User: The target is a DUF1569 domain-containing protein from Pseudomonadota.

Target sequence: MKRRDFVVSGLALGPGLILAAPVKVQTLTEARIWLDQLEKAPGAKTTGTWPLVSVLEHLSQSIEMSLDGFPQPKSAAFQHTLGAAAFAVFQWRGKMSHGLDEPIPGAPALTAQGDWKPAANRLRAAIARFEANTGPLKPHFAYGALSKAEFAQAHVFHIANHQDEIVSG

Starting minibinder: MTPEERAAVERRLRKGLDARLRRFRKQYPELTERNWRMLAAVKERLLKGAVALVDKGILSEDTLLKIFDIPIKMLIESLRRYQQ

Folding the sequences together gives this model.
């Protein structure tokens, strides 16, 4: 059964307010819309180990590094075996499931506290930069070389995975 | 490698992977046809990576066929748990 079909059939919530509870993003356009909503929402926070500023920086780093390069790539053997299998499963399922507090290997330290809105602006800019890019992308540290369409999927899956821990008031 | 050599490597690796999936299919009759279609999609991505590794001289064809049992069996065990 398709999750989208469930949501469409879920119009059985009746004539009342269909809460615009953010459905997990399926595109980078939806990710930008979600960020706009998050910035206006009172009391946005995480339910996980990382504060919201760290989560948003982590997501930003992942997108930036698809353009600039990942600092500590896994071996080619890993990328073409376990990494390839993992990505194929994510593509088949249409979602990713990874630990929510795993930094990118070798990435700069995340901001441990403070205002998250600069990190949200950074993420928005990273998405825009990725979408505008017409040049070659850098290999993913775990999945290896990905096409632009595949990287867009990976970025969306990554953002959607972290949405599970992000709540607003 | 030449295009012809790369195609030959791909054919041999595909044949080996298909044979391994057929053996696993007999061992795990409880998996659904949908599960086997997902495993076939995973196989195709593993095959692409395997040809690249042989082309770069990183791993041999024989070693790759043995190594691929690991991710395939991990996925099978995960699918078995998910069904339950």
């Amino acid at each position: 059964m398709k999750r989208r079909d469930f949501v469409v059939s879920g119009l059985a919530l009746g004539p009342g307010l269909i809460l615009a509870a953010p459905v997990k993003v399926q595109t980078l356009t939806e990710a930008r819309i979600w960020l706009d909503q998050l910035e206006k929402a009172p009391g946005a926070k995480t339910t996980g180990t990382w504060p919201l500023v760290s989560v948003l920086e982590h997501l930003s780093q992942s997108i930036e590094m698809s353009l600039d390069g990942f600092p500590q790539p896994k071996s080619a053997a890993f990328q073409h075996t376990l990494g390839a299998a993992a990505f194929a499963v994510f593509q088949w399922r249409g979602k990713m499931s990874h630990g929510l507090d795993e930094p990118i290997p070798g990435a700069p330290a995340l901001t441990a506290q403070g205002d998250w809105k600069p990190a949200a602006n950074r993420l928005r800019a990273a998405i825009a930069r990725f979408e505008a890019n017409t040049g070659p992308l850098k290999p993913h540290f775990a999945y290896g070389a990905l096409s632009k369409a595949e990287f867009a999927q990976a970025h969306v899956f990554h953002i959607a995975n972290h949405q599970d821990e992000i709540v607003s008031g | 490698m030449t295009p012809e050599e790369r195609a030959a490597v791909e054919r041999r690796l595909r044949k080996g992977l298909d044979a391994r999936l057929r053996r696993f299919r007999k061992q795990y009759p409880e998996l659904t046809e949908r599960n086997w279609r997902m495993l076939a999609a995973v196989k195709e991505r593993l095959l692409k990576g395997a040809v690249a590794l042989v082309d770069k001289g990183i791993l041999s064809e024989d070693t790759l066929l043995k190594i691929f049992d690991i991710p395939i069996k991990m996925l099978i065990e995960s699918l078995r748990r998910y069904q339950q």

The structures and binding effects discussed here may be plausible, but all are computed rather than measured. What does L46F do in the binder's second helix?

Advisor: It underperforms the starting design in silico. Binder Leu46 rests against target Thr81, whereas with phenylalanine the complex cannot be placed reliably. The rigid ring may fit poorly where the smaller leucine sits, though there are no new contacts to confirm that.

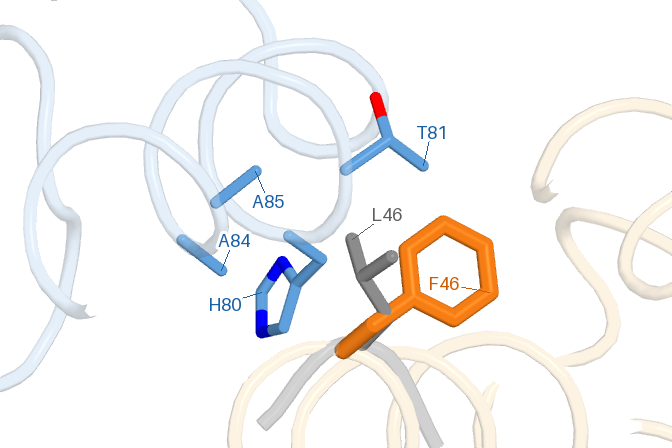
L46F is shown with the old side chain in gray, the new one in orange, and target His80, Thr81, Ala84 and Ala85 in blue. The close-ups each come from a single predicted structure, whose polar contacts are dashed; the text goes by what most predictions agree on, which may be fewer bonds.

User: What about G49L, a turn further along that helix?

Advisor: This candidate comes out behind in the prediction, so the start remains the working design. Binder Gly49 only grazes target His80, and the leucine version has no dependable binding geometry. Having no side chain here probably lets the helix lie close to the target.

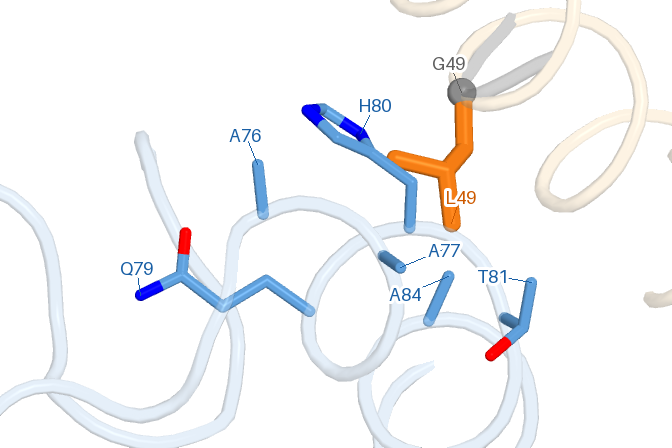
G49L is overlaid on the earlier design's pose, near target Ala76, Ala77, His80 and Thr81.

User: How does Y82E, near the end of the third helix, fare?

Advisor: It outperforms the start by a wide margin in silico and becomes the working design. Binder Tyr82 has no lasting contact with the target, but Glu82 forms a salt bridge with target Arg93. Pairing opposite charges is the likely source of the gain.

The interface also adjusts elsewhere. Binder Ala41 meets target Trp92, binder Lys48 pairs with target Glu150, and binder Pro71 reaches target Thr81, while binder Leu53 leaves target Ala76 and Ala77.

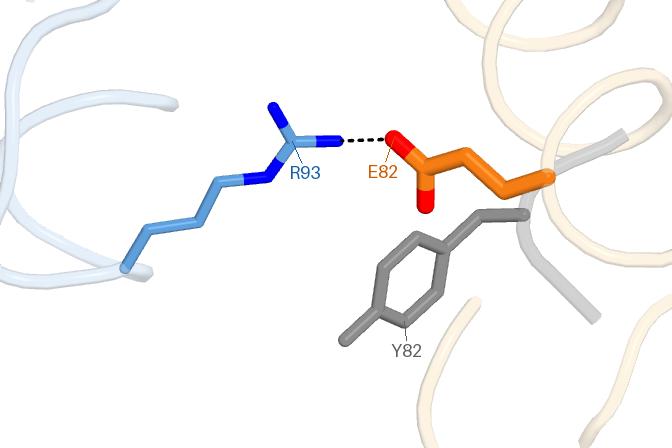
Y82E is shown beside target Arg93.

User: With Glu82 in place, what happens with L46Y?

Advisor: The prediction puts it behind the working design, and it is set aside. Tyrosine lies against target Thr81 just as leucine does. Binder Arg45 gains a hydrogen bond to target Gln91, and binder Leu53 returns to target Ala76 and Ala77. In exchange, binder Met38, Lys48 and Phe68 lose their respective contacts with target Arg93, Glu150 and Thr81. The larger ring seems to shift the binder at a net cost.

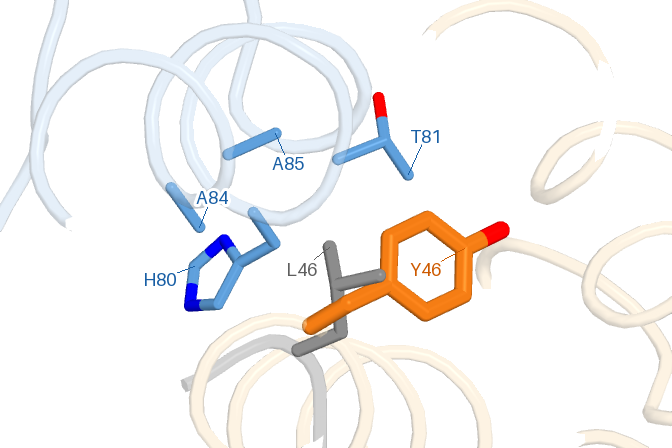
L46Y appears among target His80, Thr81, Ala84 and Ala85.

User: And V42F, in the second helix?

Advisor: It underperforms heavily in silico. Binder Val42 nestles against target Ala85 and Ala88, and with phenylalanine no trustworthy arrangement emerges. Alanines allow helices to approach closely, so there is probably room for a compact hydrophobic side chain but too little for a ring.

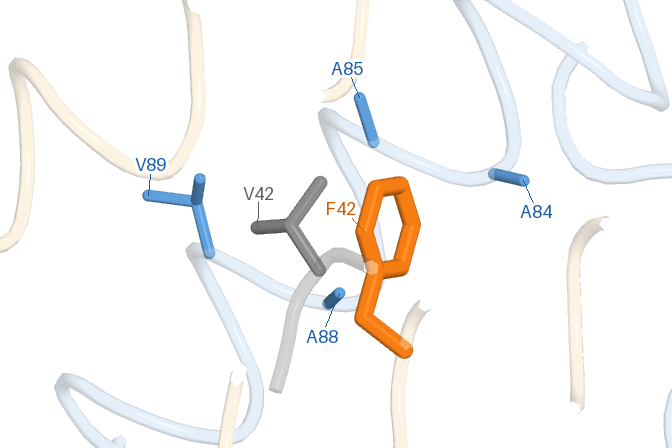
V42F faces target Ala84, Ala85, Ala88 and Val89.

User: What is the result of R45F, on the same helix?

Advisor: This candidate comes out far behind in the prediction. Binder Arg45 lies along target Ala84, Phe87 and Ala88 and makes a salt bridge with target Glu150. The phenylalanine version cannot be positioned with confidence. Arginine's long, flexible stem and charged tip appear to suit this mixed surface, and phenylalanine offers neither.

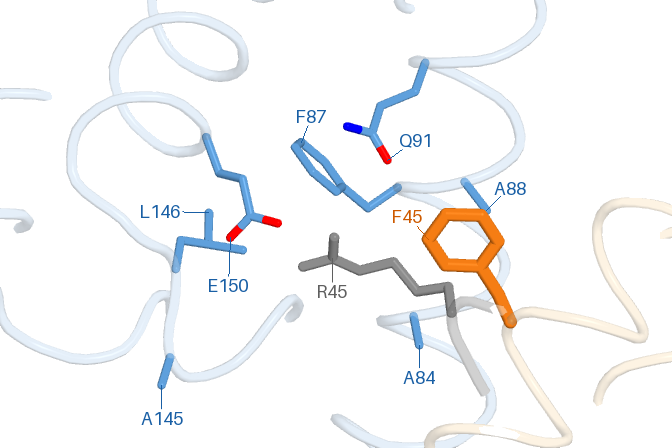
R45F is drawn with target residues including Ala84, Phe87, Ala88 and Glu150.

User: How does I70V in the third helix compare?

Advisor: It comes out about level in silico, so the working design keeps Ile70. That residue only brushes target Leu82, and the shorter valine makes no persistent contact. Such a marginal touch apparently contributes little.

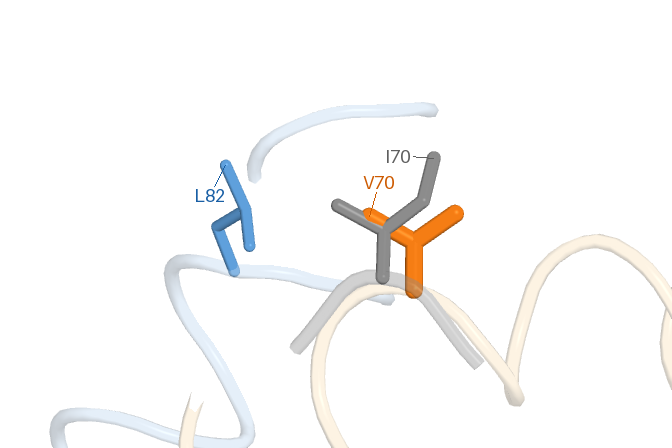
I70V is shown near target Leu82.

User: What does L46Y/A52Y do, with both edits in the second helix?

Advisor: The pair comes out ahead in the prediction, and both edits join Glu82 in the working design. Binder Tyr46 keeps leucine's contact with target Thr81. Binder Ala52 has no stable partner, but Tyr52 settles against target His80. As with L46Y alone, binder Leu53 regains target Ala76 and Ala77, while binder Met38, Lys48 and Phe68 part from target Arg93, Glu150 and Thr81, respectively.

Since L46Y alone underperforms on the same background, adding A52Y makes the difference, plausibly through contact between the tyrosine and histidine rings. Whether Tyr52 needs Tyr46 is unknown.

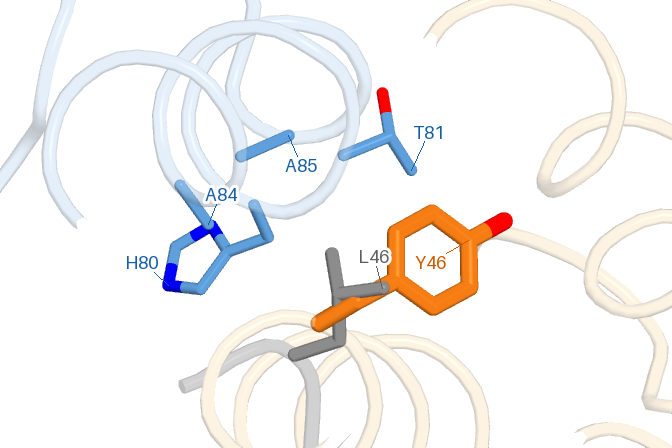
The L46Y edit of the pair is shown with target His80, Thr81, Ala84 and Ala85.

User: What about I70R on that background?

Advisor: It underperforms in silico and is not kept. The light touch of binder Ile70 on target Leu82 disappears, arginine finds no steady partner, and binder Pro71 loses target Ala85. Valine gives up the same light touch without a penalty, so the cost more likely comes from a long, charged side chain disturbing the neighbouring packing.

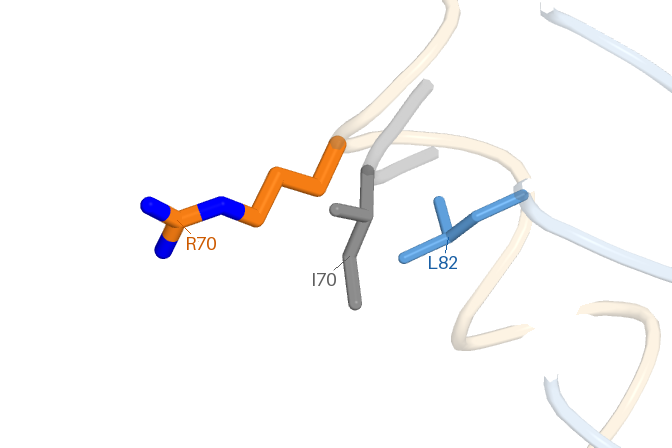
I70R is drawn alongside target Leu82.

User: How does Y52Q turn out?

Advisor: In the prediction it falls far behind the working design. Binder Gln52 still reaches target His80, but a hydrogen bond replaces the tyrosine's packing. This suggests that the broad ring surface is what matters. A hydrogen bond may add little when water could satisfy both partners instead.

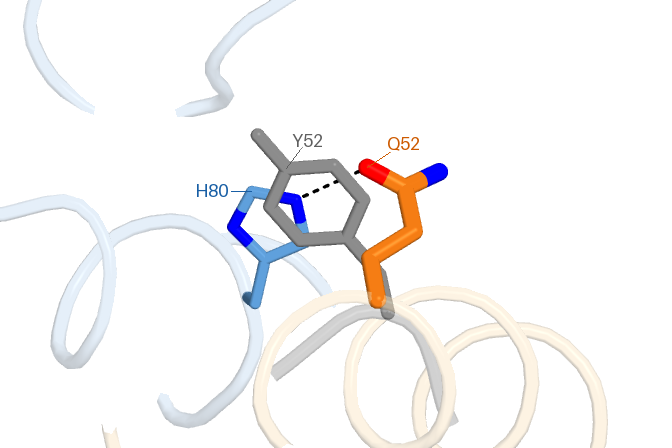
Y52Q is shown next to target His80.

User: And M38W, earlier in the second helix?

Advisor: That edit underperforms by a large margin in silico. Binder Met38 sits against target Trp92. Tryptophan keeps that contact and adds target Ala88, and binder Leu79 now reaches target Trp92 too. However, binder Arg37 and Ala41 both lose that target tryptophan, and binder Val42 loses target Ala85. The bulky ring probably pries apart a close fit that flexible methionine allows.

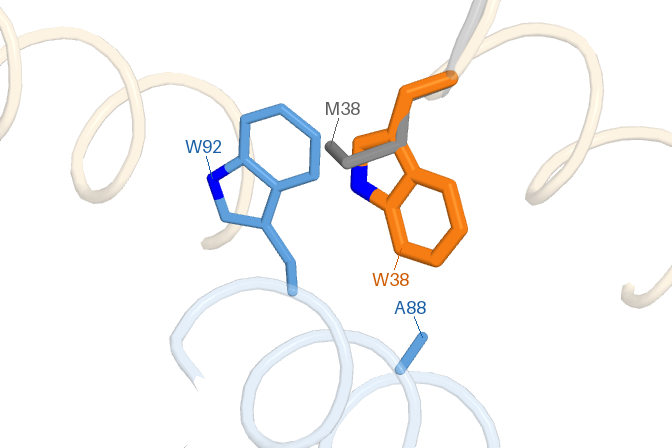
M38W is shown at target Ala88 and Trp92, with the old binder superposed on the new pose.

User: What does P71I do in the third helix?

Advisor: It outperforms the working design in silico and is carried forward. Binder Pro71 contacts target Leu82 and Ala85, and isoleucine keeps both while extending to target Thr81. Binder Met38 also picks up target Val89. Isoleucine offers more hydrophobic surface and restores the backbone hydrogen-bond donor that proline lacks, so better packing and a more regular helix could both contribute.

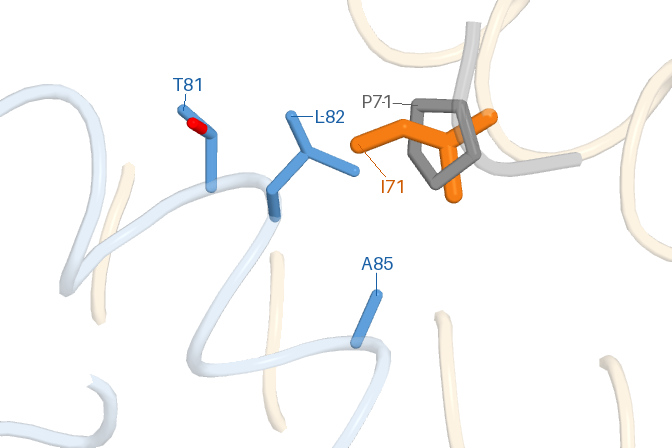
P71I appears with target Thr81, Leu82 and Ala85.

User: What about L59T, in the loop between those helices?

Advisor: The prediction is essentially unchanged, and Leu59 stays. Leucine merely skims target Ala77, and threonine has no consistent contact, so this loop position seems peripheral.

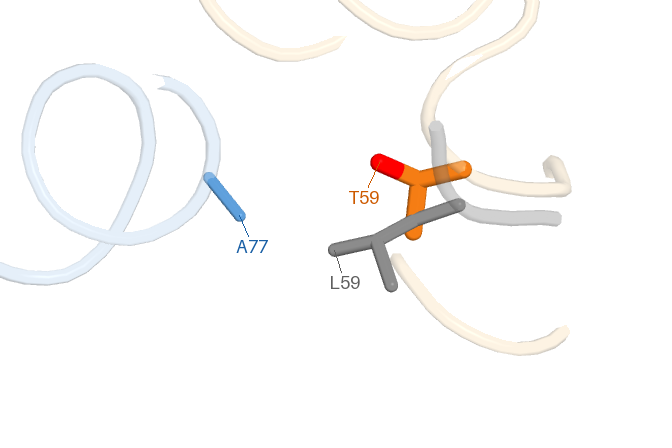
L59T is shown near target Ala77.

User: How does R34E/S78M fare, with edits in the second and third helices?

Advisor: It roughly ties with the working design in silico, and neither edit is kept. Binder Arg34 hardly reaches target Trp92, whereas Glu34 lies against it and forms a hydrogen bond with it. Binder Ser78 has no regular partner, and Met78 just grazes target Arg93. The contacts do not explain the lack of gain, and the effects of the two edits cannot be separated.

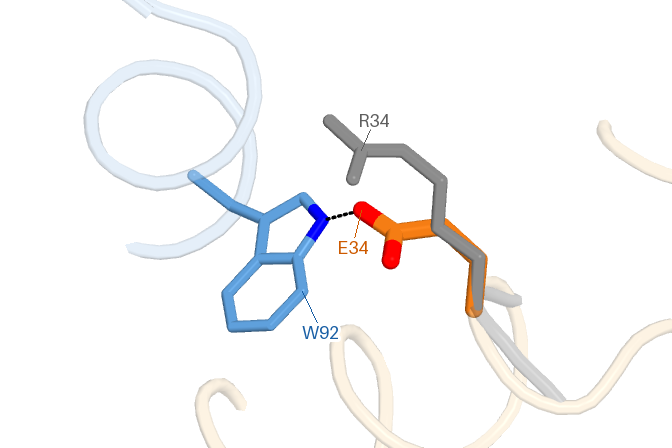
The R34E edit of the pair is drawn with target Trp92.

User: And R45M, in the second helix?

Advisor: It comes out behind in the prediction, so binder Arg45 remains. Methionine preserves the packing against target Ala84 and Ala88 but loses target Phe87 and the salt bridge to target Glu150. Together with R45F, this suggests that hydrophobic surface alone cannot replace arginine's reach and charge.

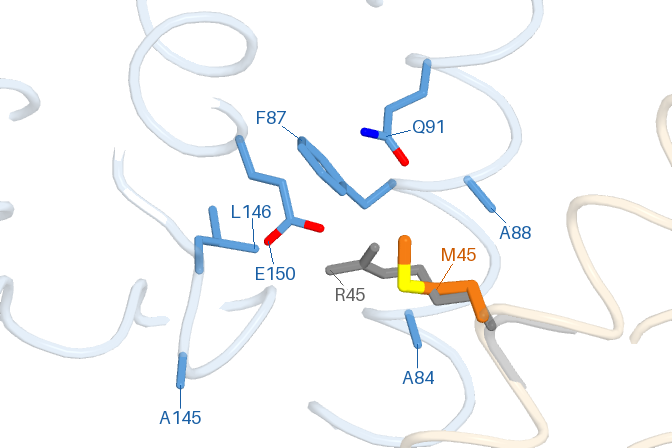
R45M is shown with target residues including Ala84, Phe87, Ala88 and Glu150.

User: Which design ranks highest overall?

Advisor: The working design carrying L46Y/A52Y/P71I/Y82E does. It far outperforms the start in silico, and its interface is predicted with confidence.

Final sequence: MTPEERAAVERRLRKGLDARLRRFRKQYPELTERNWRMLAAVKERYLKGAVYLVDKGILSEDTLLKIFDIIIKMLIESLRREQQ

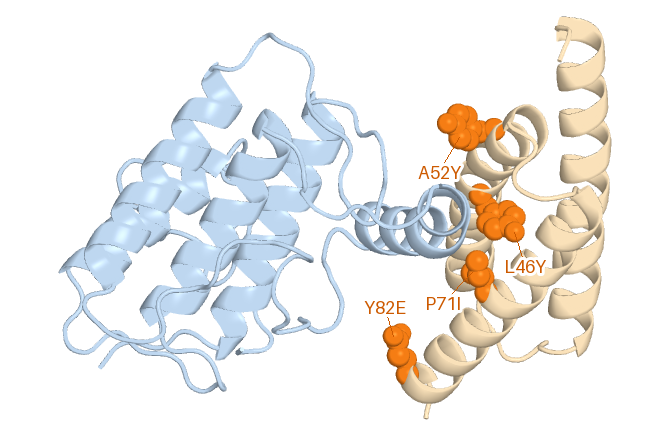
The whole final complex shows the target in pale blue and the binder in pale orange, with side chains that differ from the start as orange spheres.

User: What does this target want from a binder?

Advisor: The predictions favor two helices fitted closely against the target's largely hydrophobic helical surface from Ala76 to Arg93. At the centre, they favor aliphatic side chains: binder Val42 against target Ala85 and Ala88, and binder Ile71 against target Thr81, Leu82 and Ala85. Nearby, binder Met38 and Leu75 cover target Val89, while binder Arg37, Met38 and Ala41 meet target Trp92.

Toward the other end, they favor an aromatic ring at binder position 52 against target His80. Binder Tyr46 and Leu53 pack alongside it, though Tyr46 is no improvement alone. They also favor complementary charges, with binder Glu82 facing target Arg93 and binder Arg45 reaching target Glu150.

On the binder, they disfavor large rings at positions 38 and 42, leucine in place of Gly49, hydrophobic replacements for Arg45, glutamine at 52 and arginine at 70. An added contact does not by itself improve predicted binding, especially when it displaces its neighbours' packing.